Tuning a minibinder against a peptidoglycan DD-metalloendopeptidase family protein

The target is a peptidoglycan DD-metalloendopeptidase family protein: MKLLWAIFFLSLLAACSSTPTGNADGAPAGFYRVKAGDTLYRIAKNNNQSVENIKAWNKLSSNDIEVGQLLRVSASSASVPAKPSSPAAKPATPKPTAAPRASINLIWPNAGNIVQKYAPPRNKGIDIAGNEGDTIVAAADGKVVYAGDGIRAYGNLLIIRHNDDYLTTYAHNQTLLVTEGAQVKQGQPVAKMGKTGTDSVKLHFEVRYKGQPIDPIGPLPDR

The starting binder is: MSRRERNRRIARQVFRLARRFAPHDISDAAFVRLVAERVDPISDDSQRELLDIILYVSEFEPSPSSARRLFRRLRRWARKLAAQ

Every structure and every effect on binding described here is computed, not measured.

Step 1. The Ser27→Asn, Asp40→Gly variant is predicted to bind more strongly than the start, and becomes the working design. Both positions lie in binder loops, and residue 27 has no lasting target contact in either form. Gly40 gives up the aspartate's packing and salt bridge with target Arg152 but keeps the backbone hydrogen bond. The binder shifts, bringing its Ala29 and Ala36 against target Val145 and Tyr146. Glycine's flexibility may allow this fit, although neither mutation is tested alone.

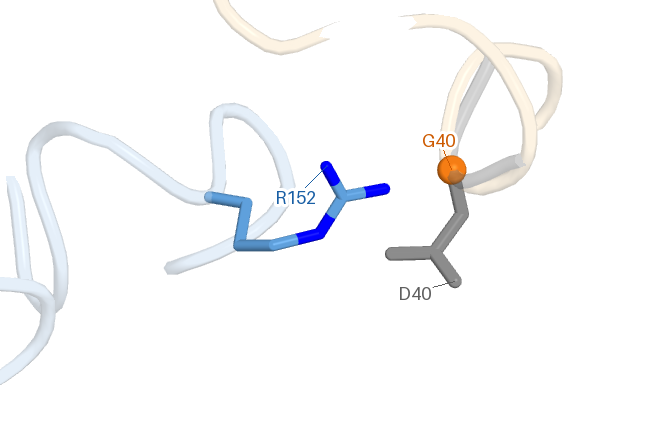
Asp40→Gly beside target Arg152, with the old binder overlaid on the new pose, the old side chain gray, the new residue orange and target residues blue. Only one of the repeated predictions is pictured each time, with dashes for its possible hydrogen bonds; the text counts only contacts that most of the models share.

Step 2. With Ile42→Tyr and Leu55→Val included, the binder is expected to fall far short of the working design. Beforehand, binder loop residue Ile42 hydrogen bonds through its backbone to target Arg152, while Leu55 in helix 3 rests against target Ile159, Leu167 and Arg208. Valine may be too short to reach these strand residues, but the variant cannot be placed reliably, so its contacts are unknown.

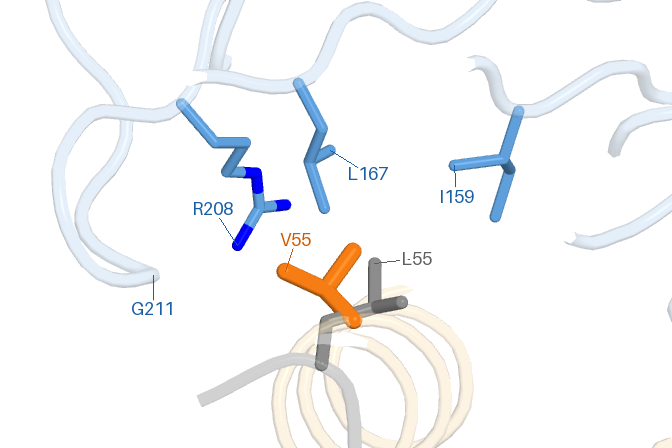
Leu55→Val with target Ile159, Leu167, Arg208 and Gly211.

Step 3. Under Leu55→Trp, Phe60→Gln and Arg69→Trp, predicted affinity drops sharply. Trp55 meets the same target residues as leucine, but the binder shifts, perhaps to accommodate the ring. Loop residue 60 trades packing against target Thr39 for a hydrogen bond to the backbone of target Lys210, and residue 69 in helix 4 loses its salt bridge to target Asp64. Any of these could contribute.

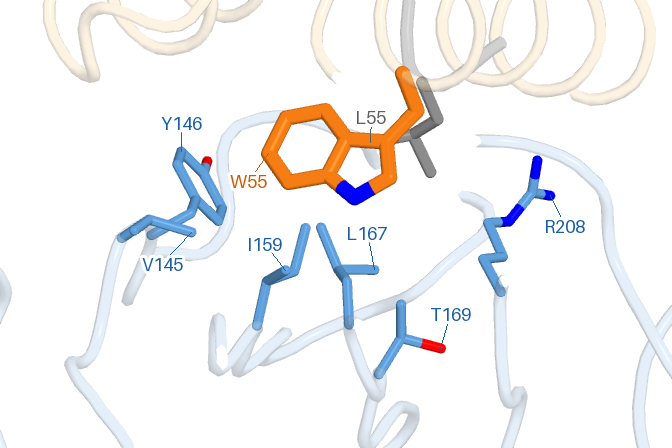
Leu55→Trp near target Ile159, Leu167 and Arg208, with the old binder overlaid on the new pose.

Step 4. Grafting Gly40→Asp, Asp52→Gln and Arg73→Asn onto the working design greatly loosens its modelled grip. Asp40 recovers its salt bridge to target Arg152, and residue 73 in helix 4 has no stable contact either way. In helix 3, Gln52 replaces salt bridges to target Lys124 and Arg208 with packing, and hydrogen bonds to target Lys124 and Tyr154. A neutral amide probably suits this positive patch less well than a carboxylate.

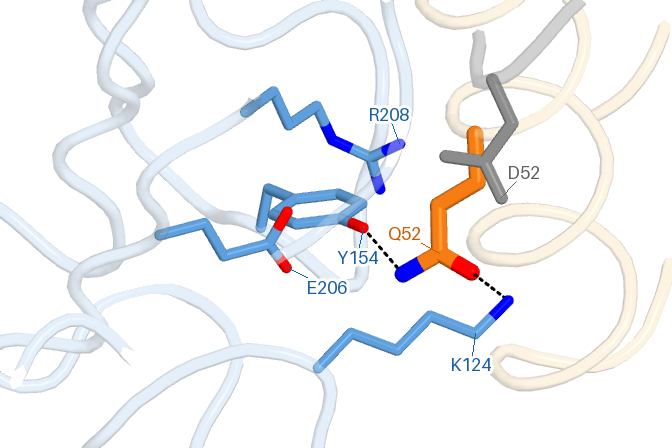
Asp52→Gln with target Lys124, Tyr154, Glu206 and Arg208.

Step 5. For Ile42→Met with Arg48→Glu, computed binding is lower. Met42 keeps the backbone hydrogen bond to target Arg152, and Glu48 in helix 3 lies against target Ala153 and Tyr154, as arginine does. The pose shifts, and binder Leu51 replaces Gln47 against target Ile151. These contacts do not clearly explain the loss.

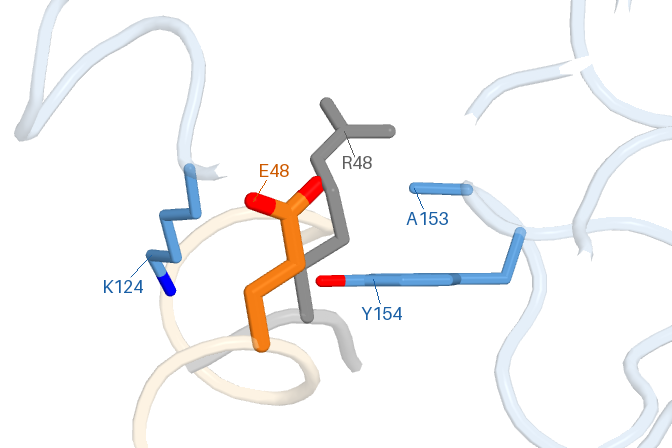
Arg48→Glu with target Lys124, Ala153 and Tyr154.

Step 6. Arg33→Ile with Arg69→Phe is flagged in the prediction for a possible large loss of affinity. In the working design, Arg33 in helix 2 pairs with target Glu180, and Arg69 with target Asp64. Hydrophobic side chains cannot form salt bridges to these acidic loop residues. That is a plausible cause, though the variant has no dependable pose to inspect.

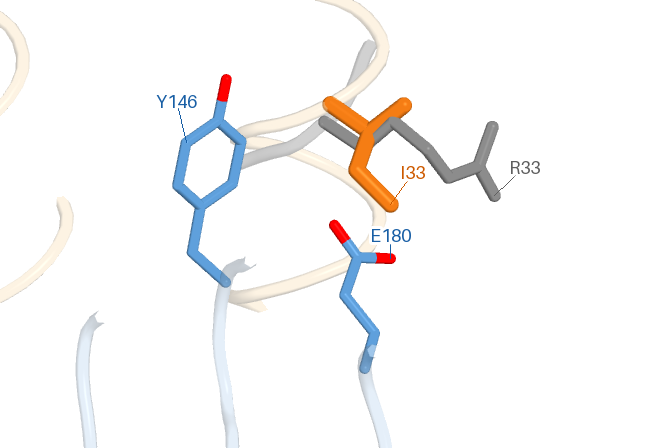
Arg33→Ile near target Tyr146 and Glu180, with the variant overlaid on the earlier pose.

Step 7. The Arg33→Ile, Ser58→Phe, Phe60→Arg variant is predicted to be a far weaker binder than the working design. Ile33 touches target Tyr146 and Glu180 without the salt bridge. Loop residue 58, which only grazes target Arg161 as serine, now lies against target Val145 and Leu167. Residue 60 leaves target Thr39, and binder Glu59 loses its salt bridge to target Arg161. The added packing apparently cannot offset the lost charge pairs.

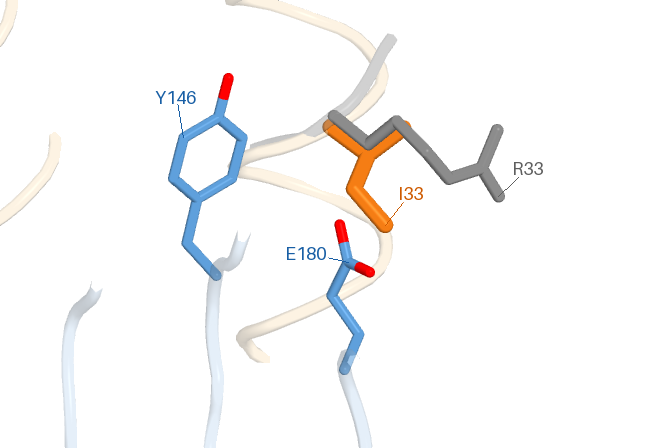
Arg33→Ile with target Tyr146 and Glu180.

Step 8. As long as it carries Val39→Lys, Asp44→Glu and Arg48→Ala, the binder is expected to trail the working design by a wide margin. Before mutation, Val39 in helix 2 brushes target Gly150 and Ile151, Asp44 in helix 3 pairs with target Arg152, and Arg48 covers target Ala153 and Tyr154. Alanine offers little packing surface, and lysine may bring charge to a nonpolar spot. The variant's placement is too uncertain to check either idea.

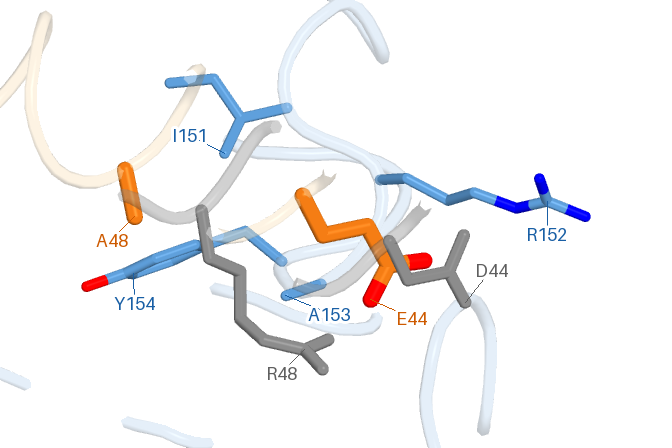
Asp44→Glu and Arg48→Ala with target Ile151, Arg152, Ala153 and Tyr154.

Step 9. Under Ala29→Asp, Arg48→Trp and Asp52→Tyr, computed affinity falls steeply. No reliable pose emerges, so only the old contacts offer clues. Asp29 puts a charge where helix 2 meets hydrophobic target Val145, Trp48 adds a bulky ring where arginine meets target Ala153 and Tyr154, and Tyr52 cannot form salt bridges to target Lys124 and Arg208. Each is a possible cause.

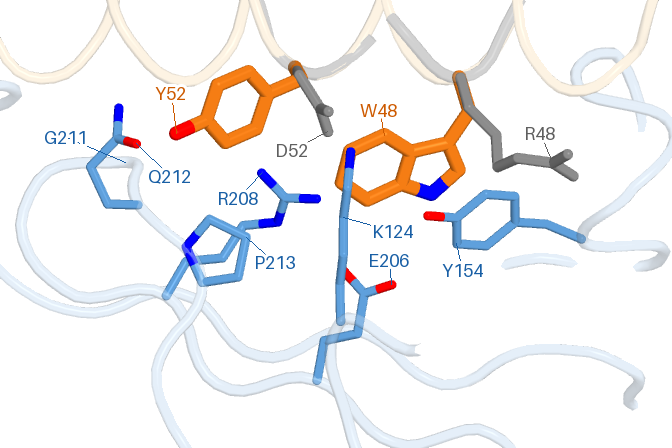
Arg48→Trp and Asp52→Tyr near target Lys124, Tyr154 and Arg208, with the variant overlaid on the earlier pose.

Step 10. Adding Arg33→Leu and Phe60→Gln to the working design severely weakens its predicted hold. The mutations remove the charge that pairs with target Glu180 and the ring that rests on target Thr39, and the new contacts cannot be assigned. Together with steps 6 and 7, this suggests that binder position 33 needs its positive charge.

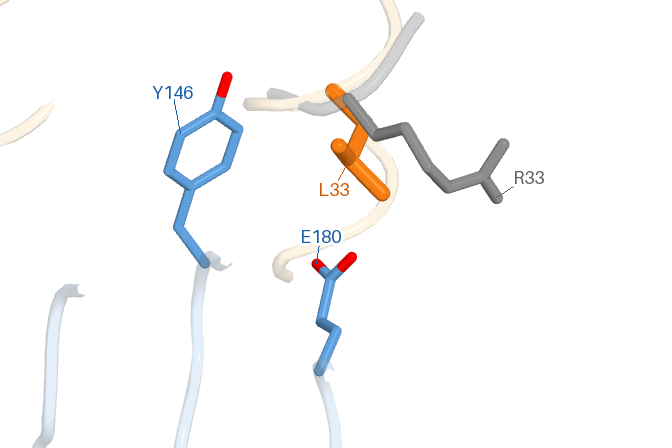
Arg33→Leu with target Tyr146 and Glu180.

Step 11. For Leu51→Tyr with Arg68→Ile, modelled binding is much lower. Leu51 in helix 3 sits lightly against target Ile151, Leu157 and Ile159. Tyr51 presses on target Ile151 and Tyr154, while the binder moves and its Leu55 parts from target Ile159. Residue 68 in helix 4 has no lasting contact before or after, so the likelier cause is a ring too large for this hydrophobic patch.

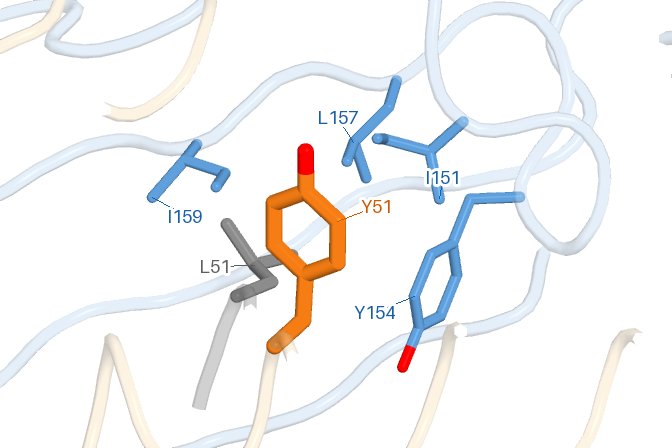
Leu51→Tyr with target Ile151, Tyr154, Leu157 and Ile159.

Step 12. On Val32→Arg with Arg69→Gln, the prediction flags a possible affinity loss. Arg32 in helix 2 keeps valine's contact with target Tyr146, and adds a salt bridge to target Glu180 and a hydrogen bond to the backbone of target Val145. However, binder Ala29 and Ala36 lift off that strand, and Gln69 loses the salt bridge to target Asp64. These losses may outweigh the new polar contacts.

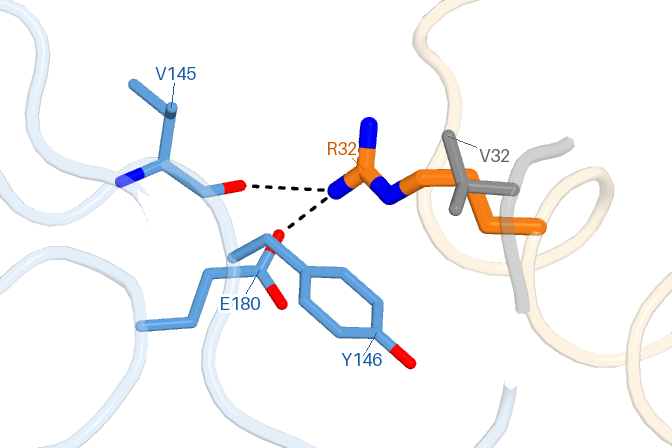
Val32→Arg near target Val145, Tyr146 and Glu180, with the old binder overlaid on the new pose.

Step 13. The Asp44→Lys, Tyr56→Asp, Phe60→Pro variant is predicted to be a stronger binder, and becomes the working design. In helix 3, residue 56 exchanges packing against target Gln212 for hydrogen bonds to it. Residue 60 moves from target Thr39 to Asp164, and in the shifted pose binder Gln47 gains a hydrogen bond to the backbone of target Ala153. Lys44 lies against target Arg152 and Ala153, replacing a salt bridge with neighbouring positive charges. The new contacts may compensate for that repulsion, but no single mutation can take the credit.

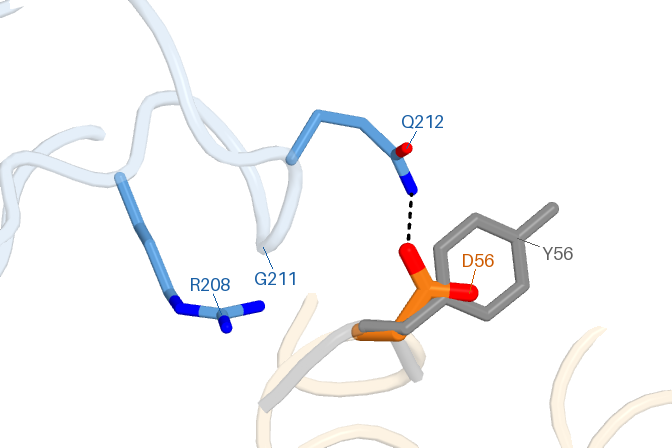
Tyr56→Asp near target Arg208, Gly211 and Gln212, with the old binder overlaid on the new pose.

Step 14. With Pro23→Glu and Val32→Leu included, the binder is expected to bind far more tightly than the working design, and both are carried forward. Residue 23 in helix 1 has no stable target contact in either form, while Leu32, like valine, rests on target Tyr146. Elsewhere, binder Asp28 gains a salt bridge to target Arg161, and binder Glu61 engages target Thr39 and the Leu40 backbone. Leucine may fit the aromatic ring better, and removing proline may relax the nearby backbone, but the effects cannot be separated.

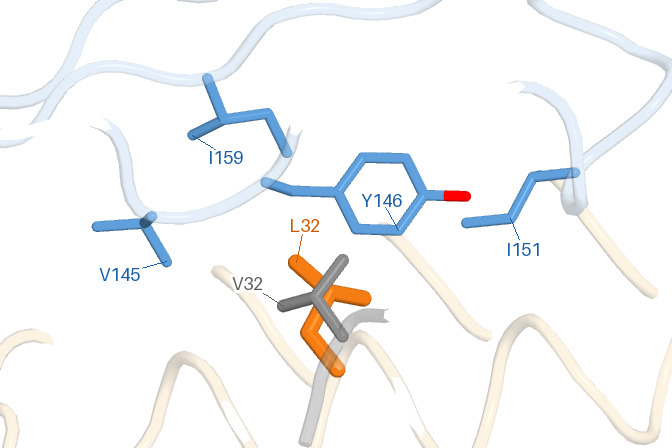
Val32→Leu with target Val145, Tyr146, Ile151 and Ile159.

Step 15. Under Ala29→Leu, Ala30→Ser and Ile42→Glu, predicted affinity moves far downward. In helix 2, Leu29 keeps contact with target Val145 but loses target Glu180, and Ser30 loses alanine's faint touch on that glutamate. Glu42 no longer makes the backbone hydrogen bond to target Arg152, from which binder Lys44 also withdraws. Poorer seating of either the helix or the loop could be responsible.

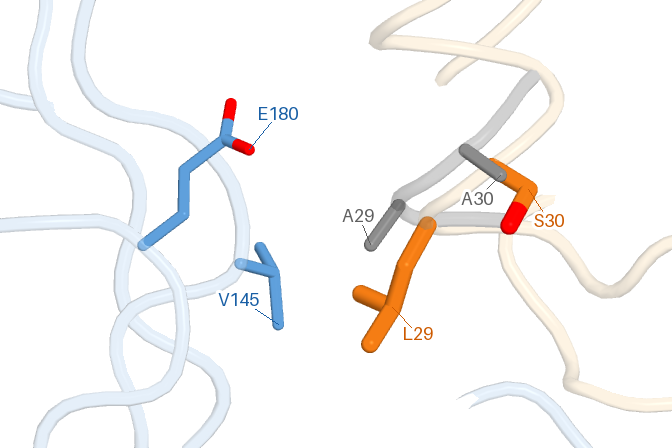
Ala29→Leu and Ala30→Ser with target Val145 and Glu180.

Step 16. Grafting His24→Asn and Asp56→His onto the working design leaves its modelled grip about the same, and neither is kept. Loop residue 24 loses its backbone hydrogen bond to target Thr39 and its packing against target Tyr41, and binder Glu61 releases target Thr39 and Leu40. His56 still hydrogen bonds to target Gln212 and also touches target Gly211. Either the lost contacts matter little or the new one offsets them.

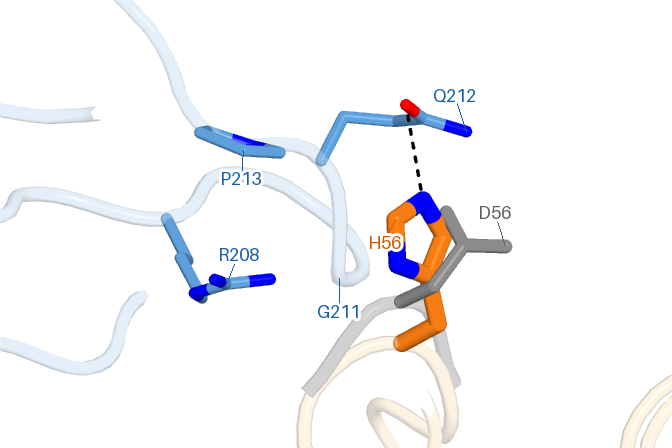
Asp56→His with target Arg208, Gly211, Gln212 and Pro213.

Step 17. For Ala29→Leu with Gln47→Tyr, computed binding is far lower. Gln47 in helix 3 hydrogen bonds to the backbone of target Arg152 and Ala153, whereas Tyr47 only packs there. Binder Gly40 and Ile42 also lose their backbone hydrogen bonds to target Arg152. The ring probably disrupts this polar network, although Leu29, again out of contact with target Glu180, may share the blame.

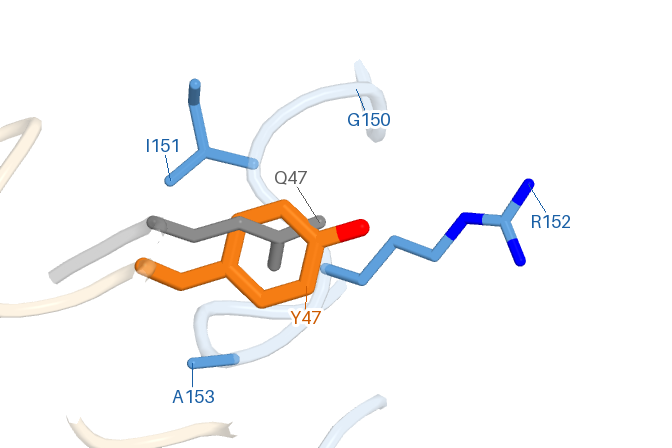
Gln47→Tyr with target Gly150, Ile151, Arg152 and Ala153.

Step 18. Gly40→Gln with Asp52→Tyr is flagged for a possible loss of predicted affinity. Gln40 keeps the backbone hydrogen bond to target Arg152 and adds packing and a hydrogen bond at target Gly150. Tyr52 hydrogen bonds to target Tyr154 and Glu206 but forfeits the salt bridges to target Lys124 and Arg208. As in step 4, neutral contacts seem a poor substitute for that charge.

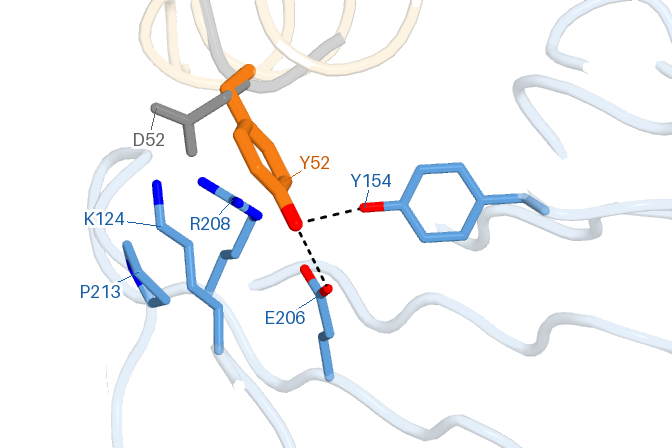
Asp52→Tyr with target Lys124, Tyr154, Glu206 and Arg208.

The best design overall comes from step 14 and is predicted to bind far better than the start. It carries Pro23→Glu, Ser27→Asn, Val32→Leu, Asp40→Gly, Asp44→Lys, Tyr56→Asp and Phe60→Pro.

Its sequence is: MSRRERNRRIARQVFRLARRFAEHDINDAAFLRLVAERVGPISKDSQRELLDIILDVSEPEPSPSSARRLFRRLRRWARKLAAQ

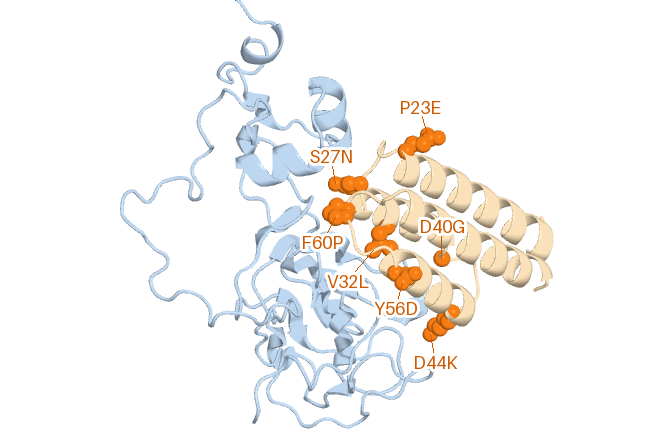
The final complex, with the target pale blue, the binder pale orange and side chains that differ from the start as orange spheres.

The predictions favor a binder whose helices 2 and 3 lay modestly sized hydrophobic side chains on the target's strands: Ala29 on target Val145, Leu32 and Ala36 on target Tyr146, and Leu55 on target Ile159 and Leu167. Alongside, binder Arg48 and Leu51 cover target Tyr154. Around this packing they favor complementary charges, especially Arg33 facing target Glu180 and Asp52 facing target Lys124 and Arg208.

They also favor a hydrogen-bond network around target Arg152 and Ala153, supplied by the binder's Gln47 and the backbone of its Gly40 and Ile42. Binder position 56 appears to suit a polar side chain that can hydrogen bond to target Gln212.

The changes to avoid in the binder are hydrophobic replacements at 33, neutral ones at 52, larger residues at 29, aromatic rings at 47, 51 or 55, a shorter side chain at 55, and substitutions of Ile42, Arg48 or Arg69. Because every step changes several residues together, these preferences are inferences from the predicted outcomes of combinations.